Antibody Fv variants against a halobacterial output domain

The target is the Halobacterial output domain-containing protein from Halopelagius.

Target sequence: MMLDEEAEWDAVGRHRFDASDELDASLALSLGVDARRVSRRYGVDPEAAENLLATAREADTDLSVSLRIADREVKVDTDGVIAVRTDT

Starting Fv, numbered sequentially along each chain: VH: EVQLVESGGGLVQPGGSLRLSCAASGFTLSNSYIHWVRQAPGKGLEWVARINVSNGDTRYADSVKGRFTISADTSKNTAYLQMNSLRAEDTAVYYCAKDLTYNRNYLLAVWGQGTLVTVSS VL: DIQMTQSPSSLSASVGDRVTITCRASQDININNLDLLAWYQQKPGKAPKLLIYWGDLLQSGVPSRFSGSGSGTDFTLTISSLQPEDFATYYCQQYHSARFTFGQGTKVEIK

Co-folded model of the target and the binder:
């Protein structure tokens, strides 16, 4: 059993994959941070995450990607929901 | 199976008090938001109160603020609604509800079956 | 508080009909493209059941004939082909504010 299955998450925004804004802009807006701080120490960067999620959406596959942004753990799923972990 | 069961409803005079209980099973309350929602006979749904069980933060509808108190006892896995200074307009079925553990929804996904409170002389 | 206004208050329909219910919020209930609106179904004597969340996402176990649309202040619940078990009262709900509010409800009755 993965510990992440017991995690608590707050939805803080939503990225629309068929809109003009890129995922890093959606993340910056949703997290209230400068777009230059939308980077990761661990895992997939925002552009790679967007491409992966967009591909999963086209394949009708549920997927989520975890990112670390401004010392918070952040999750984005194939519905575009941006959530922040609250139990750390 | 995740369940919520309300109890403690009944007939009470105006100005009286009741305490409702919301017993949880199939999950632990400690990381949950628990809500009370009421429905007067033949009327729509009205949100009453919520508690963030993890930190004790509470919020109330204006119609009940100062008269009702929401609380939780994690050792009994039960939430409560203490209702004081009851009025005729408080007559309703009272539901407790839980939003989702993973917060994807911020929504009342699990509901009890309700308990009836009647405030009448 | 954010007022939620549903239309119509009631409607009569036959099995197989397309049913449309609207909900208007008194202010924008979108945060960062996340529409903080849900739809519930309630049958007599029963607790409400969640159908749609975040405006257009279908809760697990809800039939695909239910769909949500709209954004910002104007939202729609659609039942594409009404079934006998769909005769119920439907509520929209905003959770943009910590002080949740519901629409007044729309009763869907058999014609």
């Amino acid at each position: 059993m993965m510990l992440d299955e017991e995690a608590e998450w707050d939805a803080v925004g939503r990225h629309r994959f068929d809109a003009s804004d890129e995922l890093d802009a959606s993340l910056a807006l949703s997290l209230g941070v400068d777009a230059r701080r939308v980077s990761r120490r661990y895992g997939v960067d925002p552009e790679a995450a967007e491409n992966l999620l967009a591909t999963a959406r086209e394949a009708d596959t549920d997927l989520s990607v975890s990112l670390r942004i401004a010392d918070r753990e952040v999750k984005v799923d194939t519905d575009g929901v941006i959530a922040v972990r609250t139990d750390t | 199976e995740v369940q919520l069961v309300e109890s403690g409803g009944g007939l009470v005079q105006p100005g009286g008090s009741l305490r409702l209980s919301c017993a949880a099973s199939g999950f632990t309350l400690s990381n949950s938001y628990i809500h009370w929602v009421r429905q007067a006979p033949g009327k729509g749904l009205e949100w009453v109160a919520r508690i963030n069980v993890s930190n004790g933060d509470t919020r109330y509808a204006d119609s009940v603020k100062g008269r009702f108190t929401i609380s939780a006892d994690t050792s009994k896995n039960t939430a409560y609604l203490q209702m004081n200074s009851l009025r005729a307009e408080d007559t309703a079925v009272y539901y407790c509800a839980k939003d989702l553990t993973y917060n994807r929804n911020y929504l009342l996904a699990v509901w009890g079956q309700g308990t009836l409170v009647t405030v009448s002389s | 508080d954010i007022q939620m206004t549903q239309s119509p208050s009631s409607l009569s329909a036959s099995v197989g009909d397309r049913v449309t219910i609207t909900c208007r919020a008194s202010q924008d209930i979108n945060i960062n493209n996340l529409d903080l609106l849900a739809w519930y179904q309630q049958k007599p004597g029963k607790a409400p059941k969640l159908l749609i969340y975040w405006g257009d996402l279908l809760q697990s176990g809800v039939p695909s004939r239910f769909s949500g649309s709209g954004s910002g202040t104007d939202f729609t619940l659609t039942i594409s082909s009404l079934q006998p078990e769909d005769f119920a009262t439907y509520y929209c709900q905003q959770y943009h504010s910590a002080r949740f509010t519901f629409g007044q409800g729309t009763k869907v009755e058999i014609k």

All structures and binding effects here are computed predictions, not experimental measurements.

1. Lysine in place of heavy-chain Asn105, with histidine in place of light-chain Leu36, makes predicted binding much stronger. Neither position holds a steady contact before or after, so the cause is unclear. The pose shifts: light-chain Asn33 gains a hydrogen bond to the backbone of target Arg14, while light-chain Trp54 leaves target Val81. This variant becomes the parent.

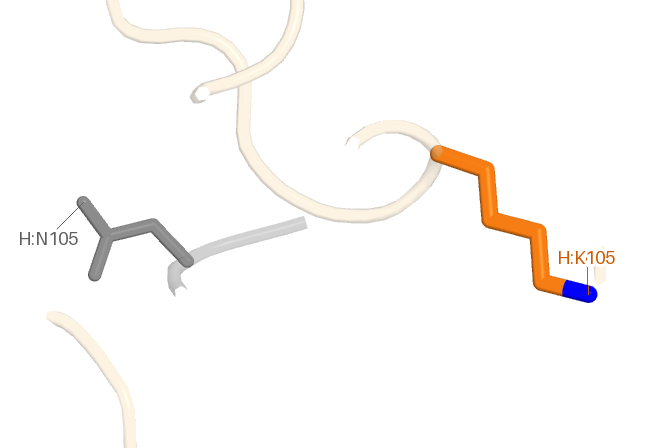
Lysine (orange) in place of heavy-chain Asn105 (gray), with the old binder overlaid on the new pose and no target residues (blue elsewhere) near enough to draw. Here and below, any dashes link polar atoms that lie close in one sampled model; the text counts only contacts that most of the models share.

2. With valines in place of heavy-chain Lys105 and Ala109, and glutamate in place of light-chain Gln59, predicted binding is weaker. None of these positions steadily touches the target, and a new salt bridge from heavy-chain Arg104 to target Asp10 does not explain the decline. The parent stays.

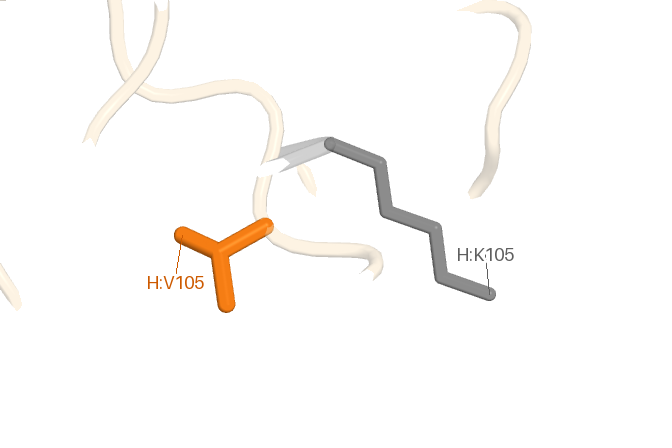
Valine in place of heavy-chain Lys105, with no target residue close enough to show.

3. Leucine in place of heavy-chain Tyr102 and aspartate in place of light-chain Leu57 make the Fv far less likely to bind, by the model. No reliable pose emerges. In the parent, which is kept, Tyr102 rests against target Trp9 and Val81, and Leu57 against target Arg14 and Asp79. Lost aromatic packing or an acid beside Asp79 could be responsible.

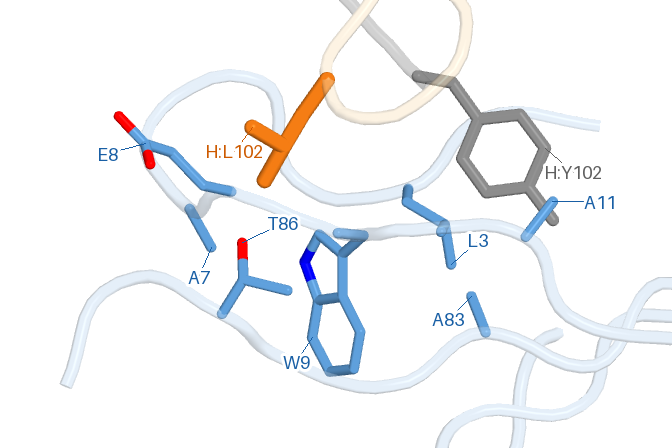
Leucine in place of heavy-chain Tyr102, overlaid on the parent's pose near target Ala7, Glu8, Trp9 and Ala83.

4. Arginine, isoleucine and tyrosine in place of heavy-chain Tyr102, Asn103 and Arg104, respectively, strengthen predicted binding and give the new parent. In a shifted pose, position 102 trades packing against target Trp9 and Val81 for hydrogen bonds to the backbone of Glu5, Glu6 and Ala7, and takes over Arg104's salt bridge to target Glu8. Ile103 lies against target Trp9 and Ala83, whereas asparagine made only glancing contacts. Tyr104 hydrogen-bonds to target Asp77 and Asp79 and covers Val81. Heavy-chain Tyr33 and Asn52 also gain bonds to Glu8. The loop appears better matched to this acidic, partly nonpolar surface, though no single substitution can be credited.

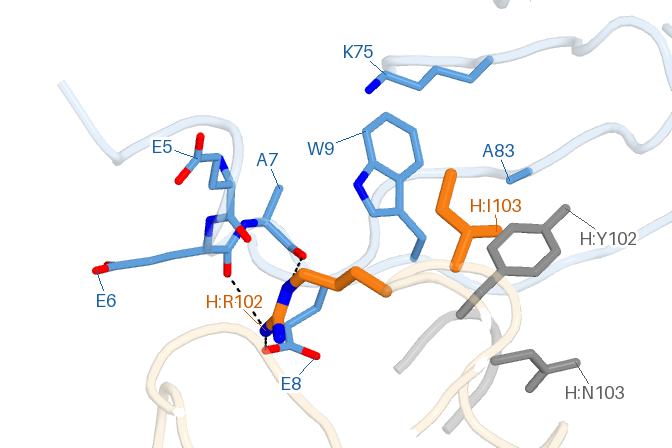
Arginine and isoleucine in place of heavy-chain Tyr102 and Asn103, with target Glu5 through Trp9, Lys75 and Ala83.

5. Glutamate in place of heavy-chain Asn55, arginine in place of heavy-chain Tyr104 and glutamine in place of light-chain Leu57 weaken predicted binding sharply. The variant cannot be placed with confidence and is dropped. Asn55 only grazes target Glu8, so the likelier costs are Tyr104's bonds to target Asp77 and Asp79 and Leu57's nonpolar packing.

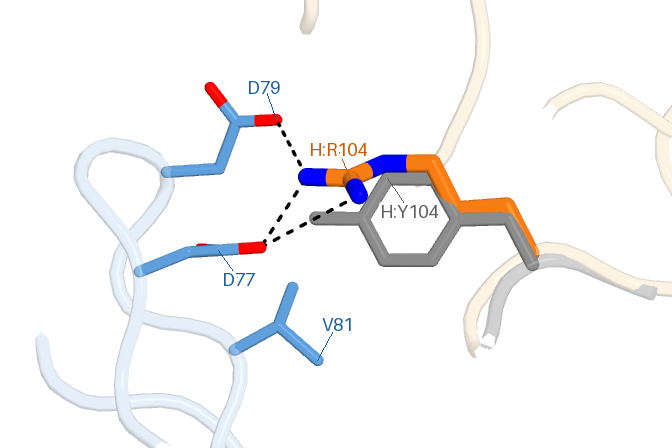
Arginine in place of heavy-chain Tyr104, with target Asp77, Asp79 and Val81.

6. A variant with tyrosines in place of heavy-chain Asn31 and Lys105, and methionine in place of light-chain His36, is much less likely to bind, by the model. In the current parent, Lys105 pairs with target Asp10 and bonds to the Trp9 backbone; uncharged tyrosine does neither, which may be costly. Position 31 moves its hydrogen bond from target Glu5 to Glu6, while position 36 still only brushes target Ala11. Heavy-chain Tyr33 and Tyr104 lose bonds to target Glu8 and Asp79, respectively. The parent stands.

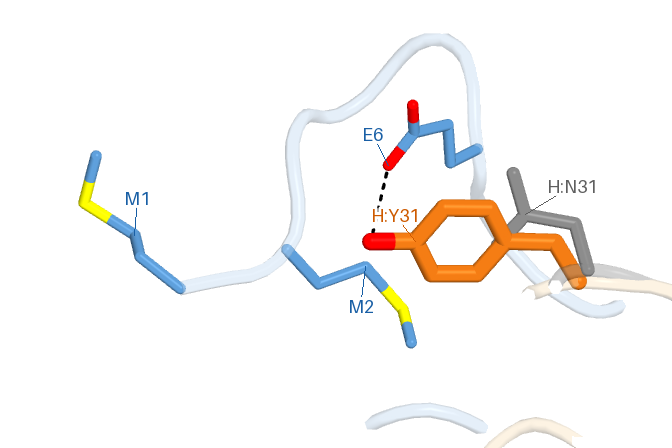
Tyrosine in place of heavy-chain Asn31 near target Met1, Met2 and Glu6, with the old binder overlaid on the new pose.

7. With aspartate in place of heavy-chain Arg102 and glutamate in place of light-chain Asp35, predicted binding is far weaker. Asp102 loses arginine's backbone bonds and its salt bridge to target Glu8, and heavy-chain Tyr104 releases target Asp79. Position 35 has no stable contact either way, so charge reversal beside an acidic stretch is the probable cause. Neither substitution is kept.

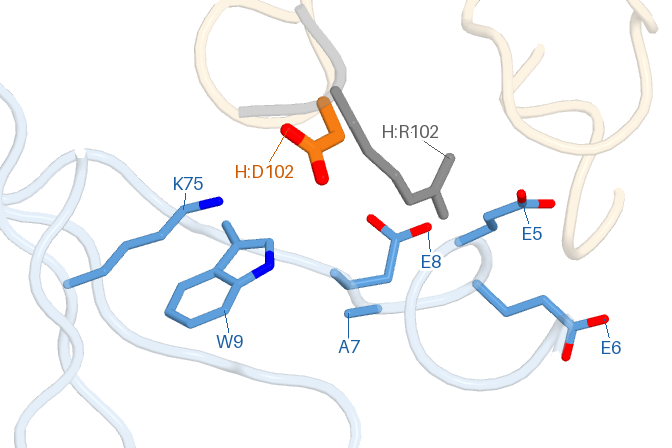
Aspartate in place of heavy-chain Arg102, with target Glu5 through Trp9 and Lys75.

8. Leucine in place of light-chain Ile31 and isoleucine in place of light-chain Trp54 lower the modelled likelihood of binding. Leu31 sits more fully against target Val12. Ile54 touches target Arg14 but lacks tryptophan's packing against Ala11 and Val81, and heavy-chain Tyr104 loses both hydrogen bonds. The broad ring may help seat its neighbours. The parent is retained.

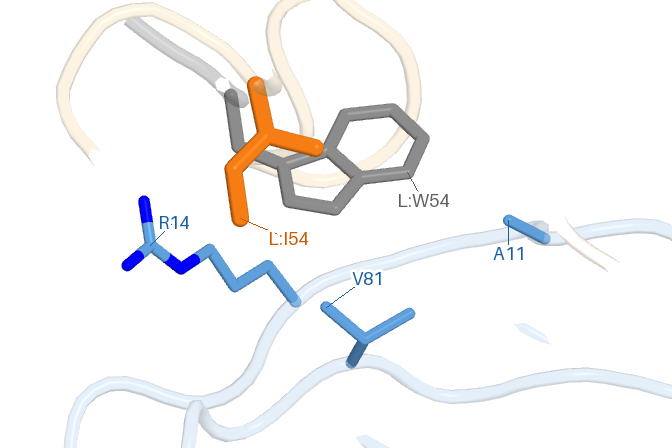
Isoleucine in place of light-chain Trp54, with target Ala11, Arg14 and Val81.

9. Glutamine in place of light-chain Asn32 and glutamate in place of light-chain Leu34 leave predicted binding much weaker. The variant has no dependable pose and is set aside. The parent's Asn32 bonds to the backbone of target Val12 and Arg14, while Leu34 lies over target Ala11, Gly13 and Arg14. A longer amide may fit poorly, and burying a carboxylate is usually costly.

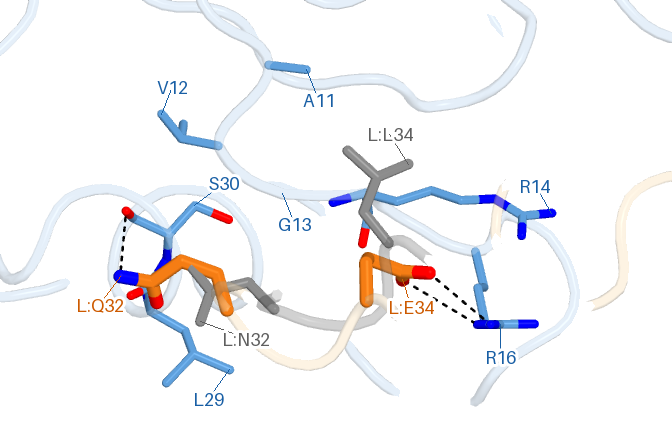
Glutamine and glutamate in place of light-chain Asn32 and Leu34, with target Ala11 through Arg14, Arg16, Leu29 and Ser30.

10. Lysine in place of heavy-chain Leu100, asparagine in place of light-chain Asp35 and valine in place of light-chain Tyr95 make binding more likely, by the model. None has a lasting target contact before or after, so the effect may be indirect: light-chain Ile31 now packs against target Val12, and light-chain Leu34 reaches target Val81. All three carry forward in the new parent.

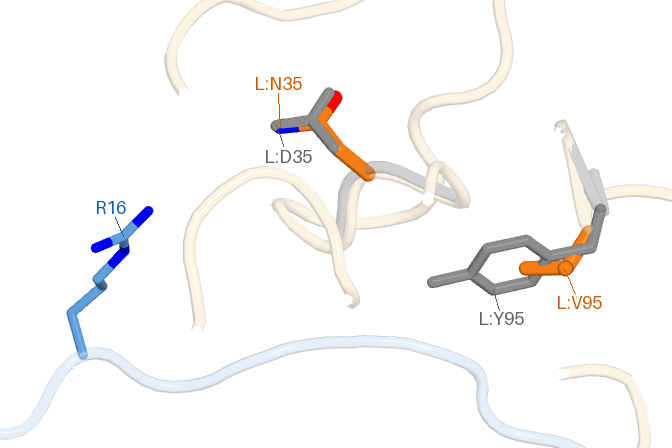
Asparagine and valine in place of light-chain Asp35 and Tyr95, with target Arg16.

11. With glycine in place of heavy-chain Asn52, valine in place of heavy-chain Ser54 and phenylalanine in place of light-chain Tyr53, predicted binding weakens. Each removes a hydrogen bond, the first two to target Glu8 and the third to target Asp79, which also loses its bond from heavy-chain Tyr104. These carboxylates seem to favor polar partners. The parent is unchanged.

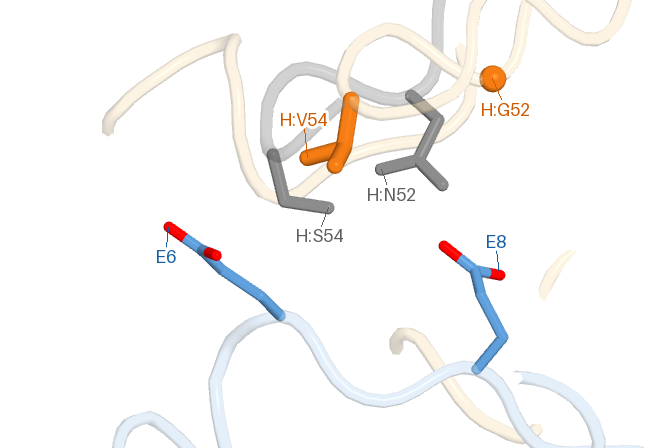
Valine and glycine in place of heavy-chain Ser54 and Asn52, with target Glu6 and Glu8.

12. Aspartate, valine and proline in place of light-chain Asn30, Ile31 and Arg99, respectively, leave predicted binding about the same. Valine preserves isoleucine's packing against target Val12, and the other two positions have no steady contact to lose, which may explain the tolerance. The parent stays.

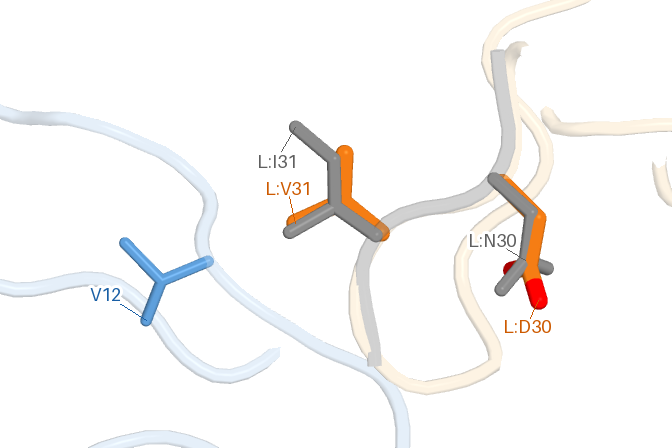
Valine and aspartate in place of light-chain Ile31 and Asn30, with target Val12.

13. A variant with glycine in place of heavy-chain Asn31, glutamate in place of heavy-chain Asn55 and tyrosine in place of light-chain Trp54 is about as likely to bind as the parent, by the model. Tyr54 keeps contact with target Val81, though not Ala11, suggesting that another aromatic ring can serve. Reduced contact with target Glu5 and the like charge of Glu55 near target Glu8 bring no evident net cost. The variant is not adopted.

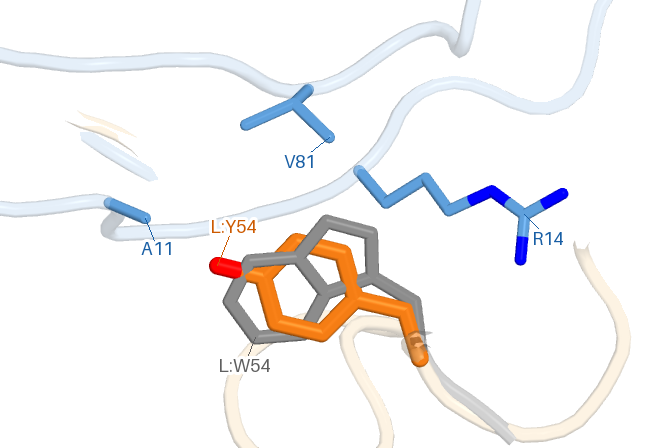
Tyrosine in place of light-chain Trp54, with target Ala11, Arg14 and Val81.

14. Aspartate in place of heavy-chain Asn55 and threonine in place of light-chain Tyr53 give weaker predicted binding. Threonine loses tyrosine's hydrogen bond and packing with target Asp79, and heavy-chain Tyr104 loses its bond there too. Asp55 may repel target Glu8, but variant 13 tolerates an acid at this position, which points more toward the loss of Tyr53. The parent is kept.

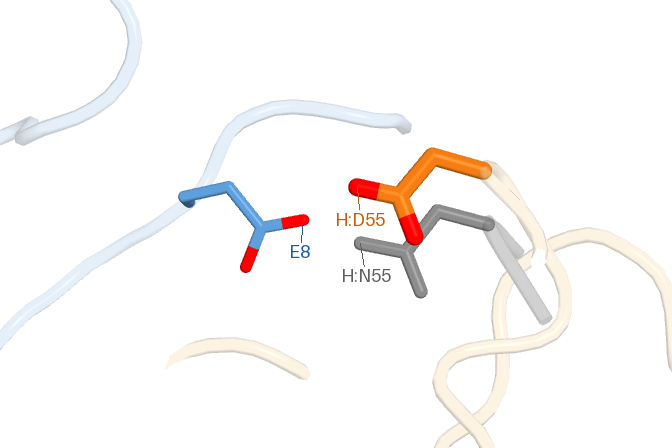
Aspartate in place of heavy-chain Asn55, with target Glu8.

15. With phenylalanine in place of heavy-chain Tyr104 and threonine in place of light-chain Asn32, the model finds binding less likely. Thr32 preserves asparagine's bonds to the target backbone. Phe104 still covers target Val81 but cannot hydrogen-bond to Asp77 or Asp79, so the missing hydroxyl is the likelier cause. Neither substitution carries forward.

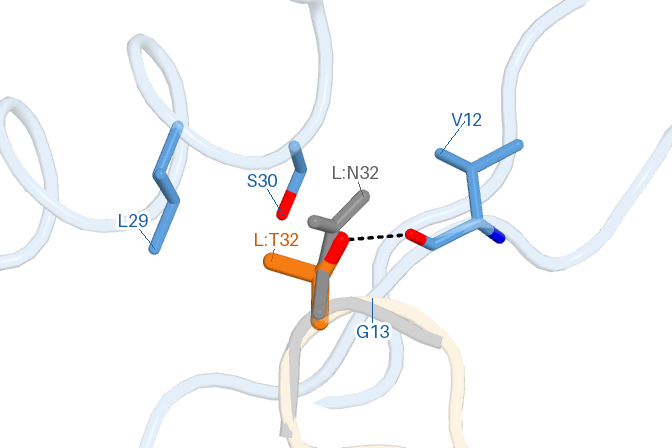
Threonine in place of light-chain Asn32, with target Val12, Gly13, Leu29 and Ser30.

The best design is variant 10, which includes the substitutions of variants 1 and 4. Its interface is confidently modelled, and its predicted binding is far stronger than that of the starting Fv.

Final sequence: VH: EVQLVESGGGLVQPGGSLRLSCAASGFTLSNSYIHWVRQAPGKGLEWVARINVSNGDTRYADSVKGRFTISADTSKNTAYLQMNSLRAEDTAVYYCAKDKTRIYKYLLAVWGQGTLVTVSS VL: DIQMTQSPSSLSASVGDRVTITCRASQDININNLNHLAWYQQKPGKAPKLLIYWGDLLQSGVPSRFSGSGSGTDFTLTISSLQPEDFATYYCQQVHSARFTFGQGTKVEIK

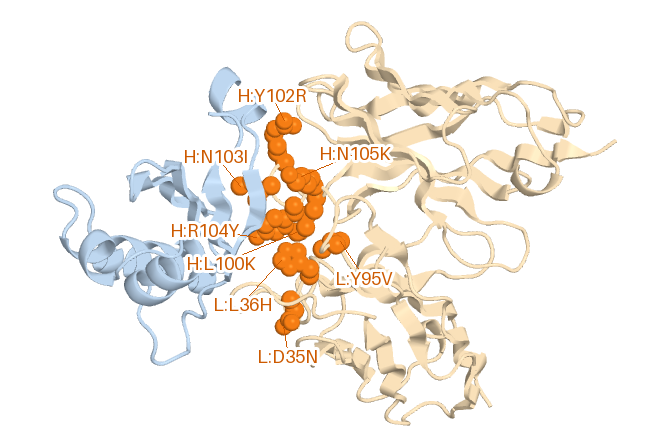
The final complex, with the target pale blue, the Fv pale orange and side chains that differ from the start as orange spheres.

The predictions favor a heavy chain that meets the target's acids with positive charges and hydrogen-bond donors: Arg102 for target Glu8 and the preceding backbone, Lys105 for target Asp10, and Tyr104 for target Asp77 and Asp79. Heavy-chain Tyr33, Asn52 and Ser54 add donors around Glu8, while nonpolar Ile103 covers target Trp9 and Ala83.

In the light chain, they favor a small polar residue at 32 for the target backbone, nonpolar side chains at 31, 34 and 57, and an aromatic ring at 54. Tyr53 supplies another donor for target Asp79, and Asp56 pairs with target Arg14 and Arg16.

They argue against an acid at heavy-chain 102, charge in place of the two packing light-chain leucines, and loss of the bond from heavy-chain Tyr104 to target Asp79, which recurs among variants with weaker predicted binding. Because every variant combines substitutions, these preferences for individual positions remain inferences.